The starting design was a 66-residue minibinder that laid its first helix against a largely helical face of the target, a retrotransposon Copia-like N-terminal domain-containing protein from Glycine subgenus Soja.

Target sequence: MDPISIKLGDDNYSIWKAEALGKIKKCNLEKFITMTNLGGKPPVFSEEYKSWEEQDQVLYWWLLDSLHPEFLIQMERCDNALELWMEIEVYFLEKEIEELGEKHKSLIEKHLKLKQRLWRLDEECLEISNENEALEEELVKEHGPESVADILSMKHGTAGSA

Starting binder sequence: MSDDYEGLTFRERLILRLFDKLEEYTGGDPYVYFNWLAENYPPLFGDMTPAEKRRLRRRYRARRRR

Predicted starting complex, target first:
């Protein structure tokens, strides 16, 4: 099998995977990385099993050689190509979930800050409304309620359509 | 420190590891996202039947109880 041209790192999974899959397909080794391979695996005591296991181990070490050393500790539990392939997939899926989770948390924090701002503006509007009521009461004491009502009605009437 | 993976296949252990991560970052039941994950990450989920999916959910919920 030809080596993969790049080592798998945190930032190149999709490129690495595309090249790895292409080379695996070219060598007819897809059966070793398929989750539904139970019906294709020969019986343990057969000669076919020994050949199958040898091909699996060739693919396993070929995939391992394509990883940056930082991944080797994470993959040490893997004993065959299928397990290694699945562990790599899960690692990058977990990273994507973490990234989406951090983005969601950031949006929640922004939303809470906006709600606090709206609450403060509501308090300011209430204060202004209370001040307006107090000023209207002072005007009623000075001019009488009918005069104040006329003044406020005149003010609203001049805001009509054109 | 218990063996949370006892009696699980390698595939099941990986999927339950993903469910732990999903719950940590979403706060919800990871099973809600199962069909979306199966559509977007088919190599991991393969030809998993609805019965297999339900078995995994039962094991996930049982594992969370201590």
């Amino acid at each position: 099998m030809d080596p993969i041209s790049i080592k798998l790192g945190d930032d190149n999974y999709s490129i690495w995977k595309a090249e790895a899959l292409g080379k695996i397909k070219k060598c007819n080794l897809e059966k070793f990385i398929t989750m539904t391979n139970l019906g294709g695996k020969p019986p343990v005591f057969s000669e076919e099993y020994k050949s199958w296991e040898e091909q699996d181990q060739v693919l396993y070490w070929w995939l391992l050689d394509s990883l940056h050393p930082e991944f080797l500790i994470q993959m040490e539990r893997c004993d065959n190509a299928l397990e290694l392939w699945m562990e790599i997939e899960v690692y990058f899926l977990e990273k994507e979930i973490e990234e989406l989770g951090e983005k969601h948390k950031s949006l929640i924090e922004k939303h809470l800050k906006l709600k606090q701002r709206l609450w403060r503006l509501d308090e300011e509007c209430l204060e202004i409304s209370n001040e307006n009521e107090a000023l209207e009461e002072e005007l009623v004491k000075e001019h009488g309620p009918e005069s104040v009502a006329d003044i406020l009605s005149m003010k609203h009437g001049t805001a009509g359509s054109a | 420190m218990s063996d949370d993976y006892e009696g699980l296949t390698f595939r099941e252990r990986l999927i339950l590891r993903l469910f732990d991560k999903l719950e940590e970052y979403t706060g919800g039941d990871p099973y809600v996202y199962f069909n979306w994950l199966a559509e977007n990450y088919p190599p991991l989920f393969g030809d998993m039947t609805p019965a297999e999916k339900r078995r995994l959910r039962r094991r996930y919920r049982a594992r969370r109880r201590r």

Binder residues F10, L14, L18 and L22 covered a hydrophobic strip formed by target M86, V90, L93 and I97, while binder R17 and K21 paired with the glutamates bordering it. All structures and binding outcomes here came from computation, not experiment. Each trial altered the parent sequence, meaning the best design up to that point.

Trial 1 made the change R17N in the first helix, where the arginine formed salt bridges with target E87 and E94 but also lay near the like-charged target R77. Owing to this change, the complex was predicted to weaken. No reliable binding pose emerged, suggesting that the salt bridges, which a short, neutral asparagine could not make, outweighed any repulsion.

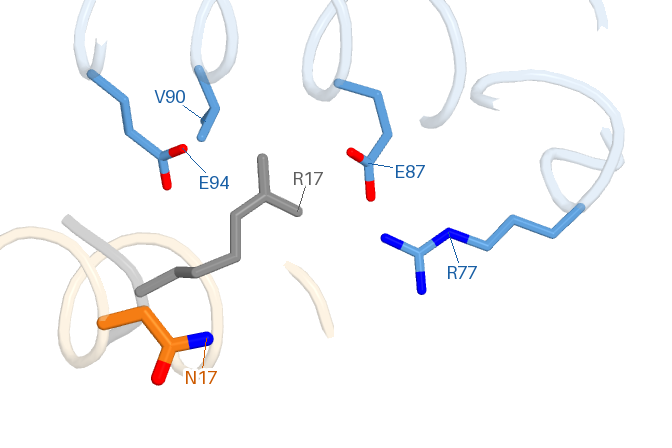
R17N is shown with the old side chain in gray, the new one in orange, and target R77, E87, V90 and E94 in blue. Only one of the repeated predictions is pictured each time, with dashes for its possible hydrogen bonds; the text goes by what most predictions agree on, which may be fewer bonds.

Trial 2 introduced L18I at the next position, where leucine touched target V90, L93, E94 and I97. With L18I in place, the modelled binder appeared to outbind the parent sequence, and the change was kept. Isoleucine touched only V90 and L93, while binder Y25 gained target I97. The branched shape may have seated the helix better despite its shorter reach.

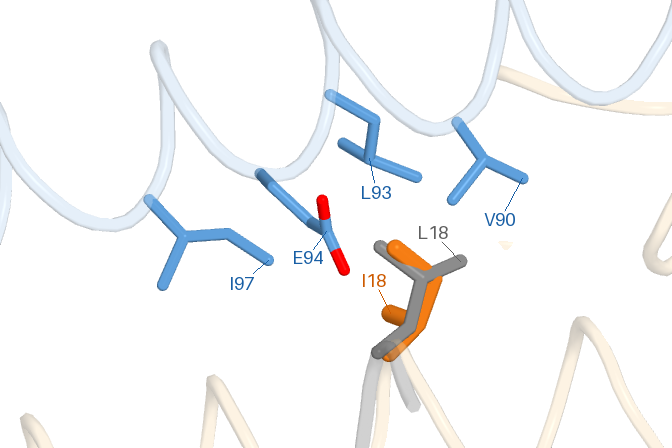
L18I is shown beside target V90, L93, E94 and I97.

Trial 3 combined R17D with Y41I. R17 bridged to target E87 and E94, while the loop residue Y41 rested on target E89 and L93 and hydrogen-bonded to E96. If both changes were made, the prediction ran, the binder would bind far worse. It could not be placed with confidence. Aspartate probably repelled the glutamates, although the lost tyrosine may also have mattered.

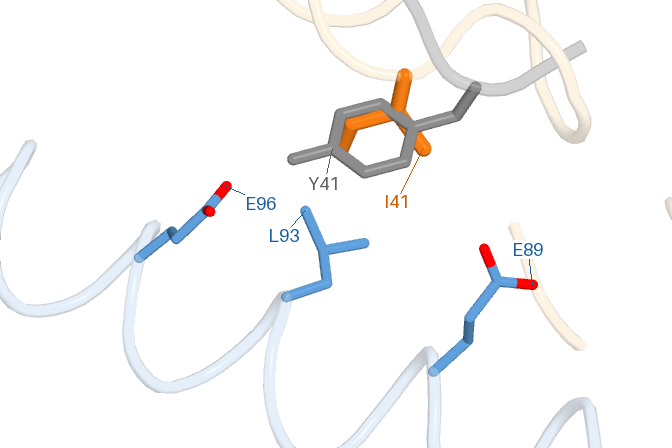
Y41I is shown with target E89, L93 and E96.

Trial 4 paired T9P, at a loop position without steady target contact, with Y25K, where the first-helix tyrosine touched target I97, E98 and G101. When modelled, this pair appeared to enhance binding, and both changes were carried forward. K25 retained I97 and E98, binder I18 gained I97, and binder T26 and Y33 reached target L100. Lysine may have suited the acidic surroundings, or proline may have steadied the start of the helix.

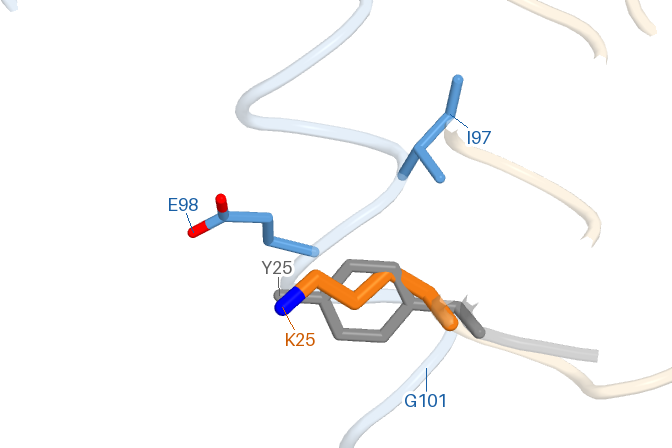
Y25K is shown against target I97, E98 and G101.

Trial 5 made the reversal K25Y together with P43A. The lysine lay on target I97 and E98, and the loop proline grazed target M35, M86 and E89. The predicted complex weakened as a result. Tyrosine regained G101 and alanine made only glancing contacts, while binder F10 lost target M35 and L82. This was consistent with a preference for lysine at position 25, without isolating it.

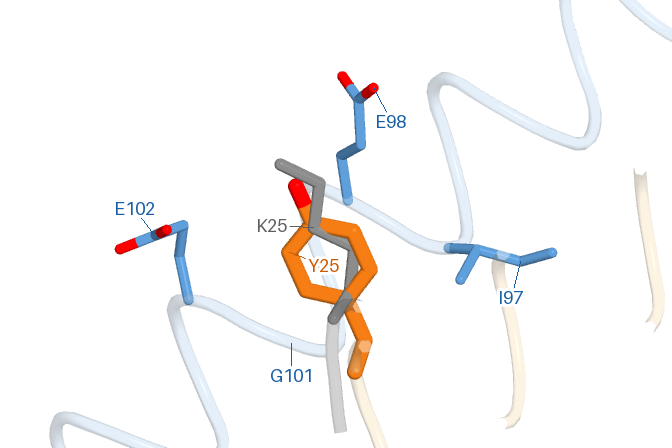
K25Y is shown near target I97, E98, G101 and E102.

Trial 6 tested L44N alone, replacing a loop leucine that leaned on target M86. With asparagine in place, the binder was predicted to fall far short of the parent sequence. It found no dependable pose, plausibly because a polar amide was costly to strip of water beside the hydrophobic strip.

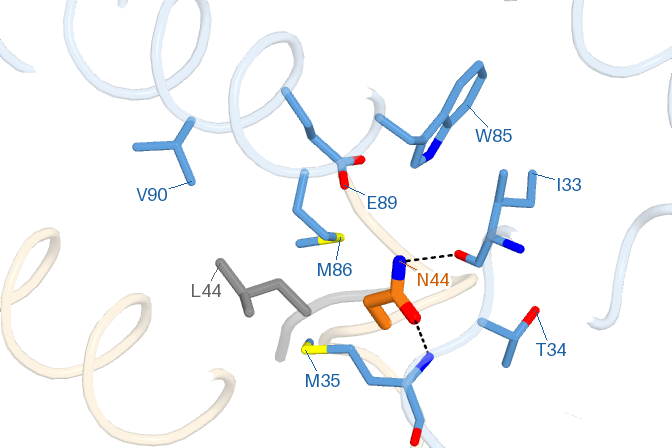
L44N is shown among target residues including M35, M86, E89 and V90.

Trial 7 brought together D3R, L22I, W36A and L37M. D3 had no steady target contact and L22 touched target I97. In the second helix, W36 and L37 both met target L93, with W36 also on E96. Given these changes, the binder was expected to bind worse. I22 and M37 preserved their contacts, but R3 and A36 held none, and binder T26 and Y33 left target L100. Losing the broad tryptophan ring was one plausible cause.

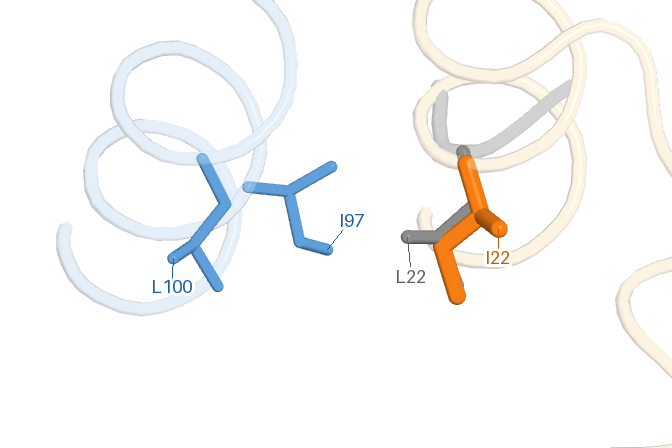
L22I is shown with target I97 and L100.

Trial 8 combined L22V and Y41N, shortening the leucine on target I97 and the tyrosine that met target E89, L93 and E96. In the model, the pair appeared to impair binding. V22 still reached I97, but N41 kept only L93, without the hydrogen bond to E96, and target L100 was again released. The smaller side chains probably covered the strip less fully.

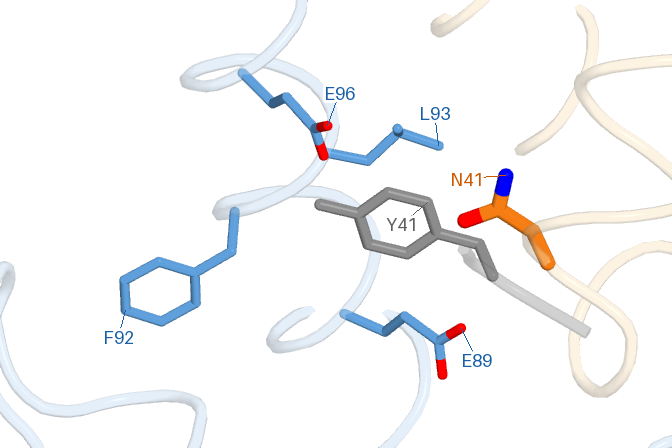
Y41N is shown beside target E89, F92, L93 and E96.

Trial 9 placed R17E, I18E, K21M and L22Q along the first helix. R17 and K21 supplied salt bridges to target E87, E94 and E98, while I18 and L22 between them covered target L93 and I97. Owing to these changes, the computed complex weakened greatly. No trustworthy pose remained, probably because acidic and polar groups now faced a hydrophobic surface edged with negative charge.

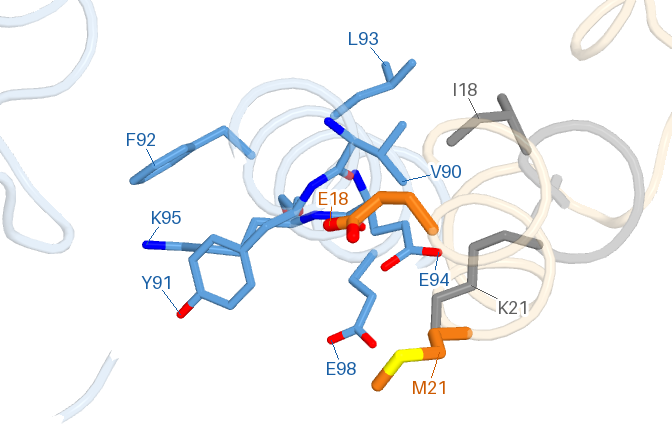
I18E and K21M are laid onto the earlier design's pose, near target V90, L93, E94 and E98.

Trial 10 comprised L22Q, T26E, P43I and F45W. L22 and T26 touched target I97 and L100, respectively. In the loop, P43 skimmed target M35, M86 and E89, and F45 met L93. With these changes in place, the binder was predicted to underperform the parent sequence by a wide margin. Its position was unresolved. Polar groups over the strip or crowding in the loop could have been responsible.

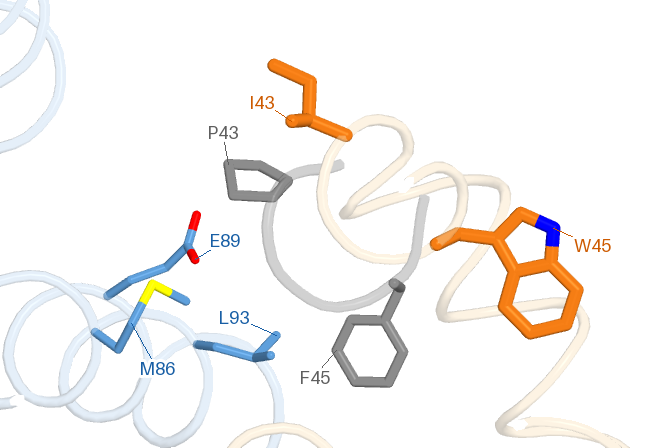
P43I and F45W are laid onto the earlier design's pose, beside target M86, E89 and L93.

Trial 11 made F10N, I18D, K21R and Y41N. On the target, F10 covered M35, L82, E83 and M86, I18 met L93 and I97, K21 bridged to E98, and Y41 engaged E89, L93 and E96. If so altered, the binder was expected to bind far worse. Modelling yielded no convincing pose. Arginine conserved a charge, but the other changes removed much nonpolar surface, which likely explained the decline.

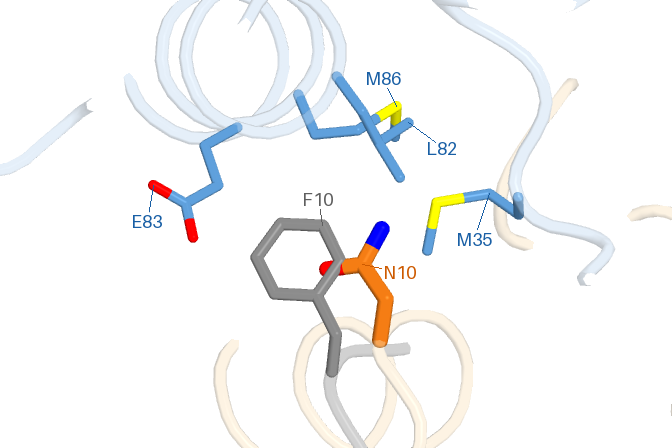
F10N is laid onto the earlier design's pose, with target M35, L82, E83 and M86.

Trial 12 joined K25Y to the second-helix changes Y31F and N40K. Of the old residues, only K25 steadily touched the target, at I97 and E98. This combination, as modelled, appeared to impair binding. K40 gained target L93 and a salt bridge to E96, and F31 made no lasting contact. However, Y25 traded I97 for G101, and binder F10 and T26 lost contacts. The new bridge apparently could not offset the other effects.

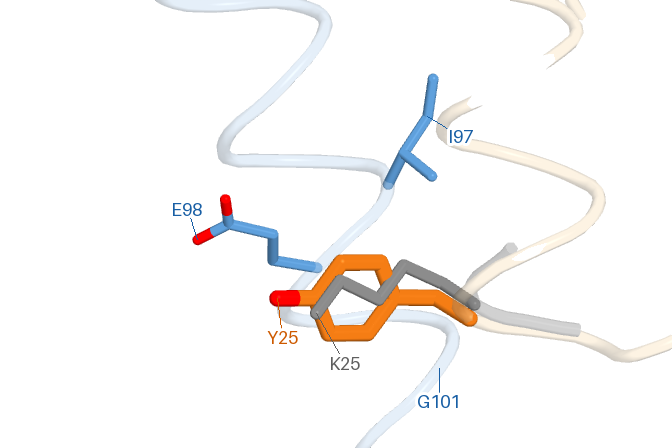
K25Y is shown with target I97, E98 and G101.

Trial 13 enlarged the leucine over target I97 through L22W. After this change, the predicted complex stayed about as strong as before, and the parent sequence was retained. Tryptophan reached both I97 and L100, but binder Y33 lost L100, so the larger ring may simply have redistributed the packing.

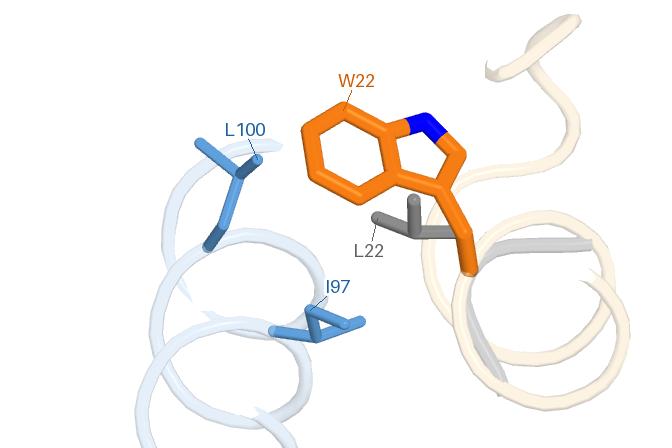
L22W is shown against target I97 and L100.

Trial 14 combined L37M and Y41F. Both old residues touched target L93, and Y41 also met E89 and hydrogen-bonded to E96. With the pair in place, the modelled binder appeared to underperform the parent sequence. M37 had no steady contact, F41 kept E89 and L93 without the hydrogen bond, and binder W36 lost E96. A looser hold on E96, on L93 or on both may have been the cost.

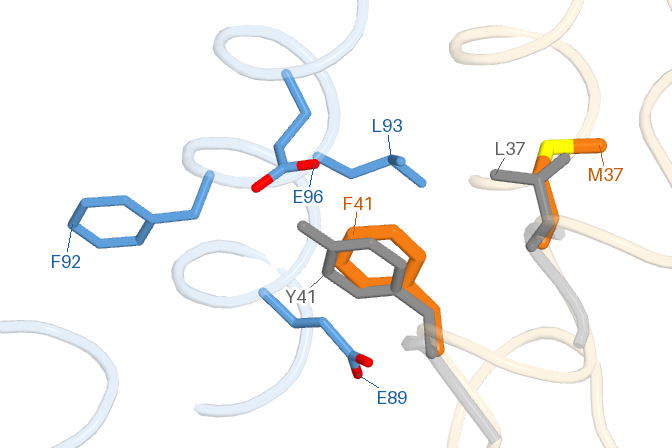
Y41F and L37M are shown near target E89, F92, L93 and E96.

Trial 15 tested K21Q, where lysine lay along target E94, I97 and E98 and formed a salt bridge with E98. If this change was made, the binder was expected to bind about equally well, so the parent sequence stood. Glutamine kept E94 and I97 but lost the bridge, suggesting that this charge pair contributed little.

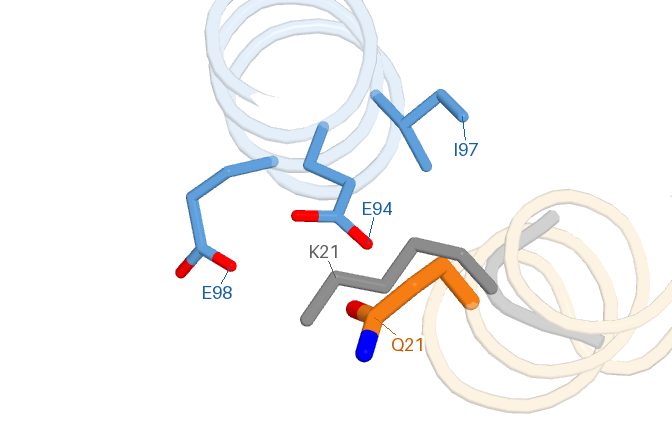
K21Q is shown beside target E94, I97 and E98.

Trial 16 made the reversal I18L, where isoleucine now touched target L93 and I97. Modelled alone, it appeared to impair binding severely. Leucine touched V90 and L93, and binder F10 lost target L82. These modest shifts did not explain so large an effect, but its direction agreed with trial 2.

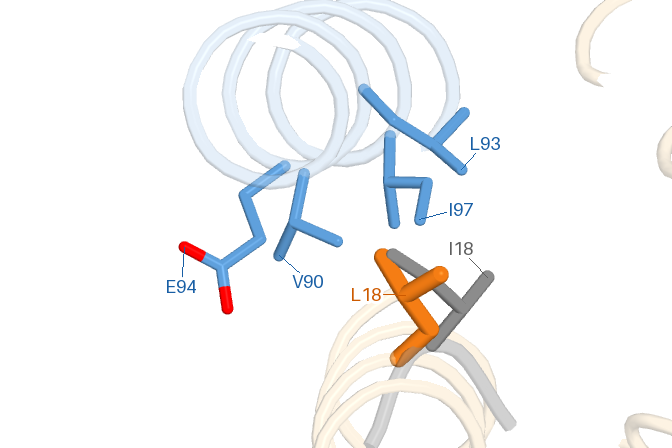
I18L is shown among target V90, L93, E94 and I97.

Trial 17 introduced the loop changes D4G and G28D, with N40R in the second helix. None of the old residues had steady target contact. Owing to these changes, the predicted complex strengthened, and all three entered the parent sequence. R40 formed a salt bridge with target E96, D28 hydrogen-bonded to target H104, and binder W36 gained target I97, while G4 remained unengaged. The new polar pairings probably helped, though neither was tested alone.

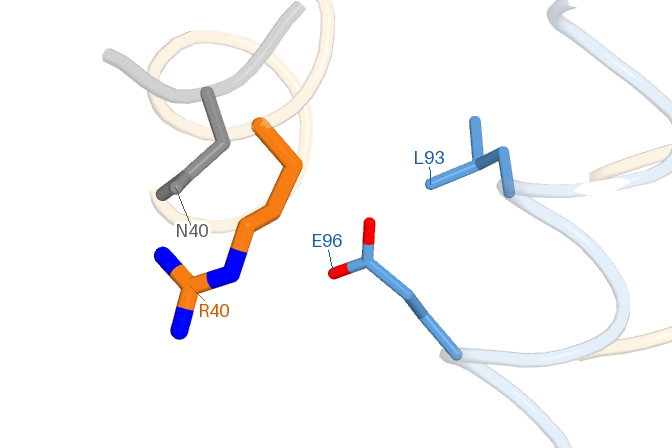
N40R is shown with target L93 and E96.

Trial 18 combined Y41F, P43A, T49S and R58A. Y41 now rested on target E89 and L93, with its hydrogen bond going to E89, and P43 brushed target M35. Neither T49 in the loop nor R58 in the third helix held a steady contact. With these changes in place, the binder was predicted to outbind the parent sequence, and all four were kept. F41 spread across target M86, E89, V90 and L93, while A43 only grazed the target and S49 and A58 stayed unengaged. Binder D28 lost its hydrogen bond to target H104. In contrast to trial 14, L37 was intact and R40 held target E96, which may have made the tyrosine hydroxyl dispensable, although the accompanying changes could also have contributed.

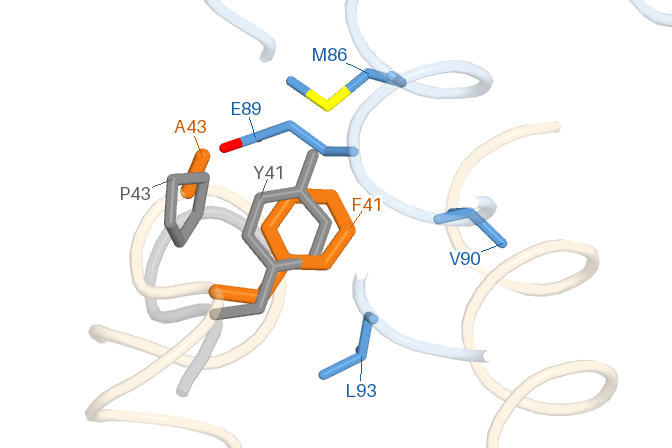
Y41F and P43A are shown against target M86, E89, V90 and L93.

The design from trial 18 was the best overall, with a confidently modelled interface and far better predicted binding than the start. It carried D4G, T9P, L18I, Y25K, G28D, N40R, Y41F, P43A, T49S and R58A.

Final binder sequence: MSDGYEGLPFRERLILRIFDKLEEKTGDDPYVYFNWLAERFPALFGDMSPAEKRRLRARYRARRRR

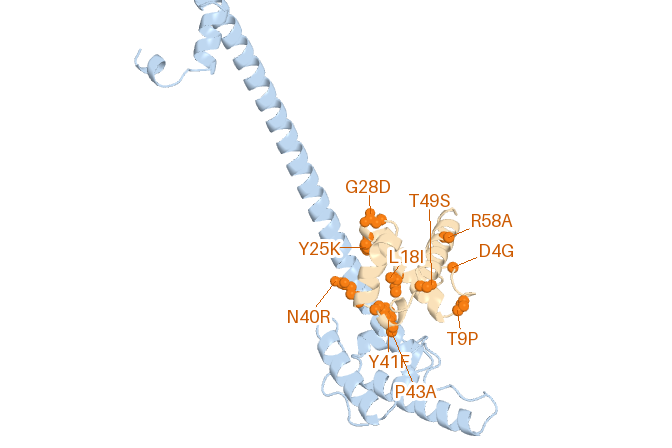
The whole final complex is shown with the target in pale blue, the binder in pale orange, and side chains differing from the start as orange spheres.

Against this target, the predictions favored nonpolar cover along the strip from M86 to L100. Binder F10, L14, I18 and L22 supplied it from the first helix, joined by W36, L37 and F41, with T26 and Y33 over target L100. Shape mattered at binder position 18, where isoleucine was preferred to leucine in both directions, whereas position 22 accepted leucine or tryptophan. The better designs kept an aromatic ring at 41, with the choice of ring apparently depending on its surroundings.

Along the acidic border, the predictions favored arginine at binder position 17, facing target E87, and combinations that included lysine at 25 near target E98 and arginine at 40 opposite target E96. The charge at 21 was dispensable. They disfavored asparagine at 17 or 44, along with combinations that put acidic residues at 17 or 18, or small or polar side chains at 10, 22, 36 or 41.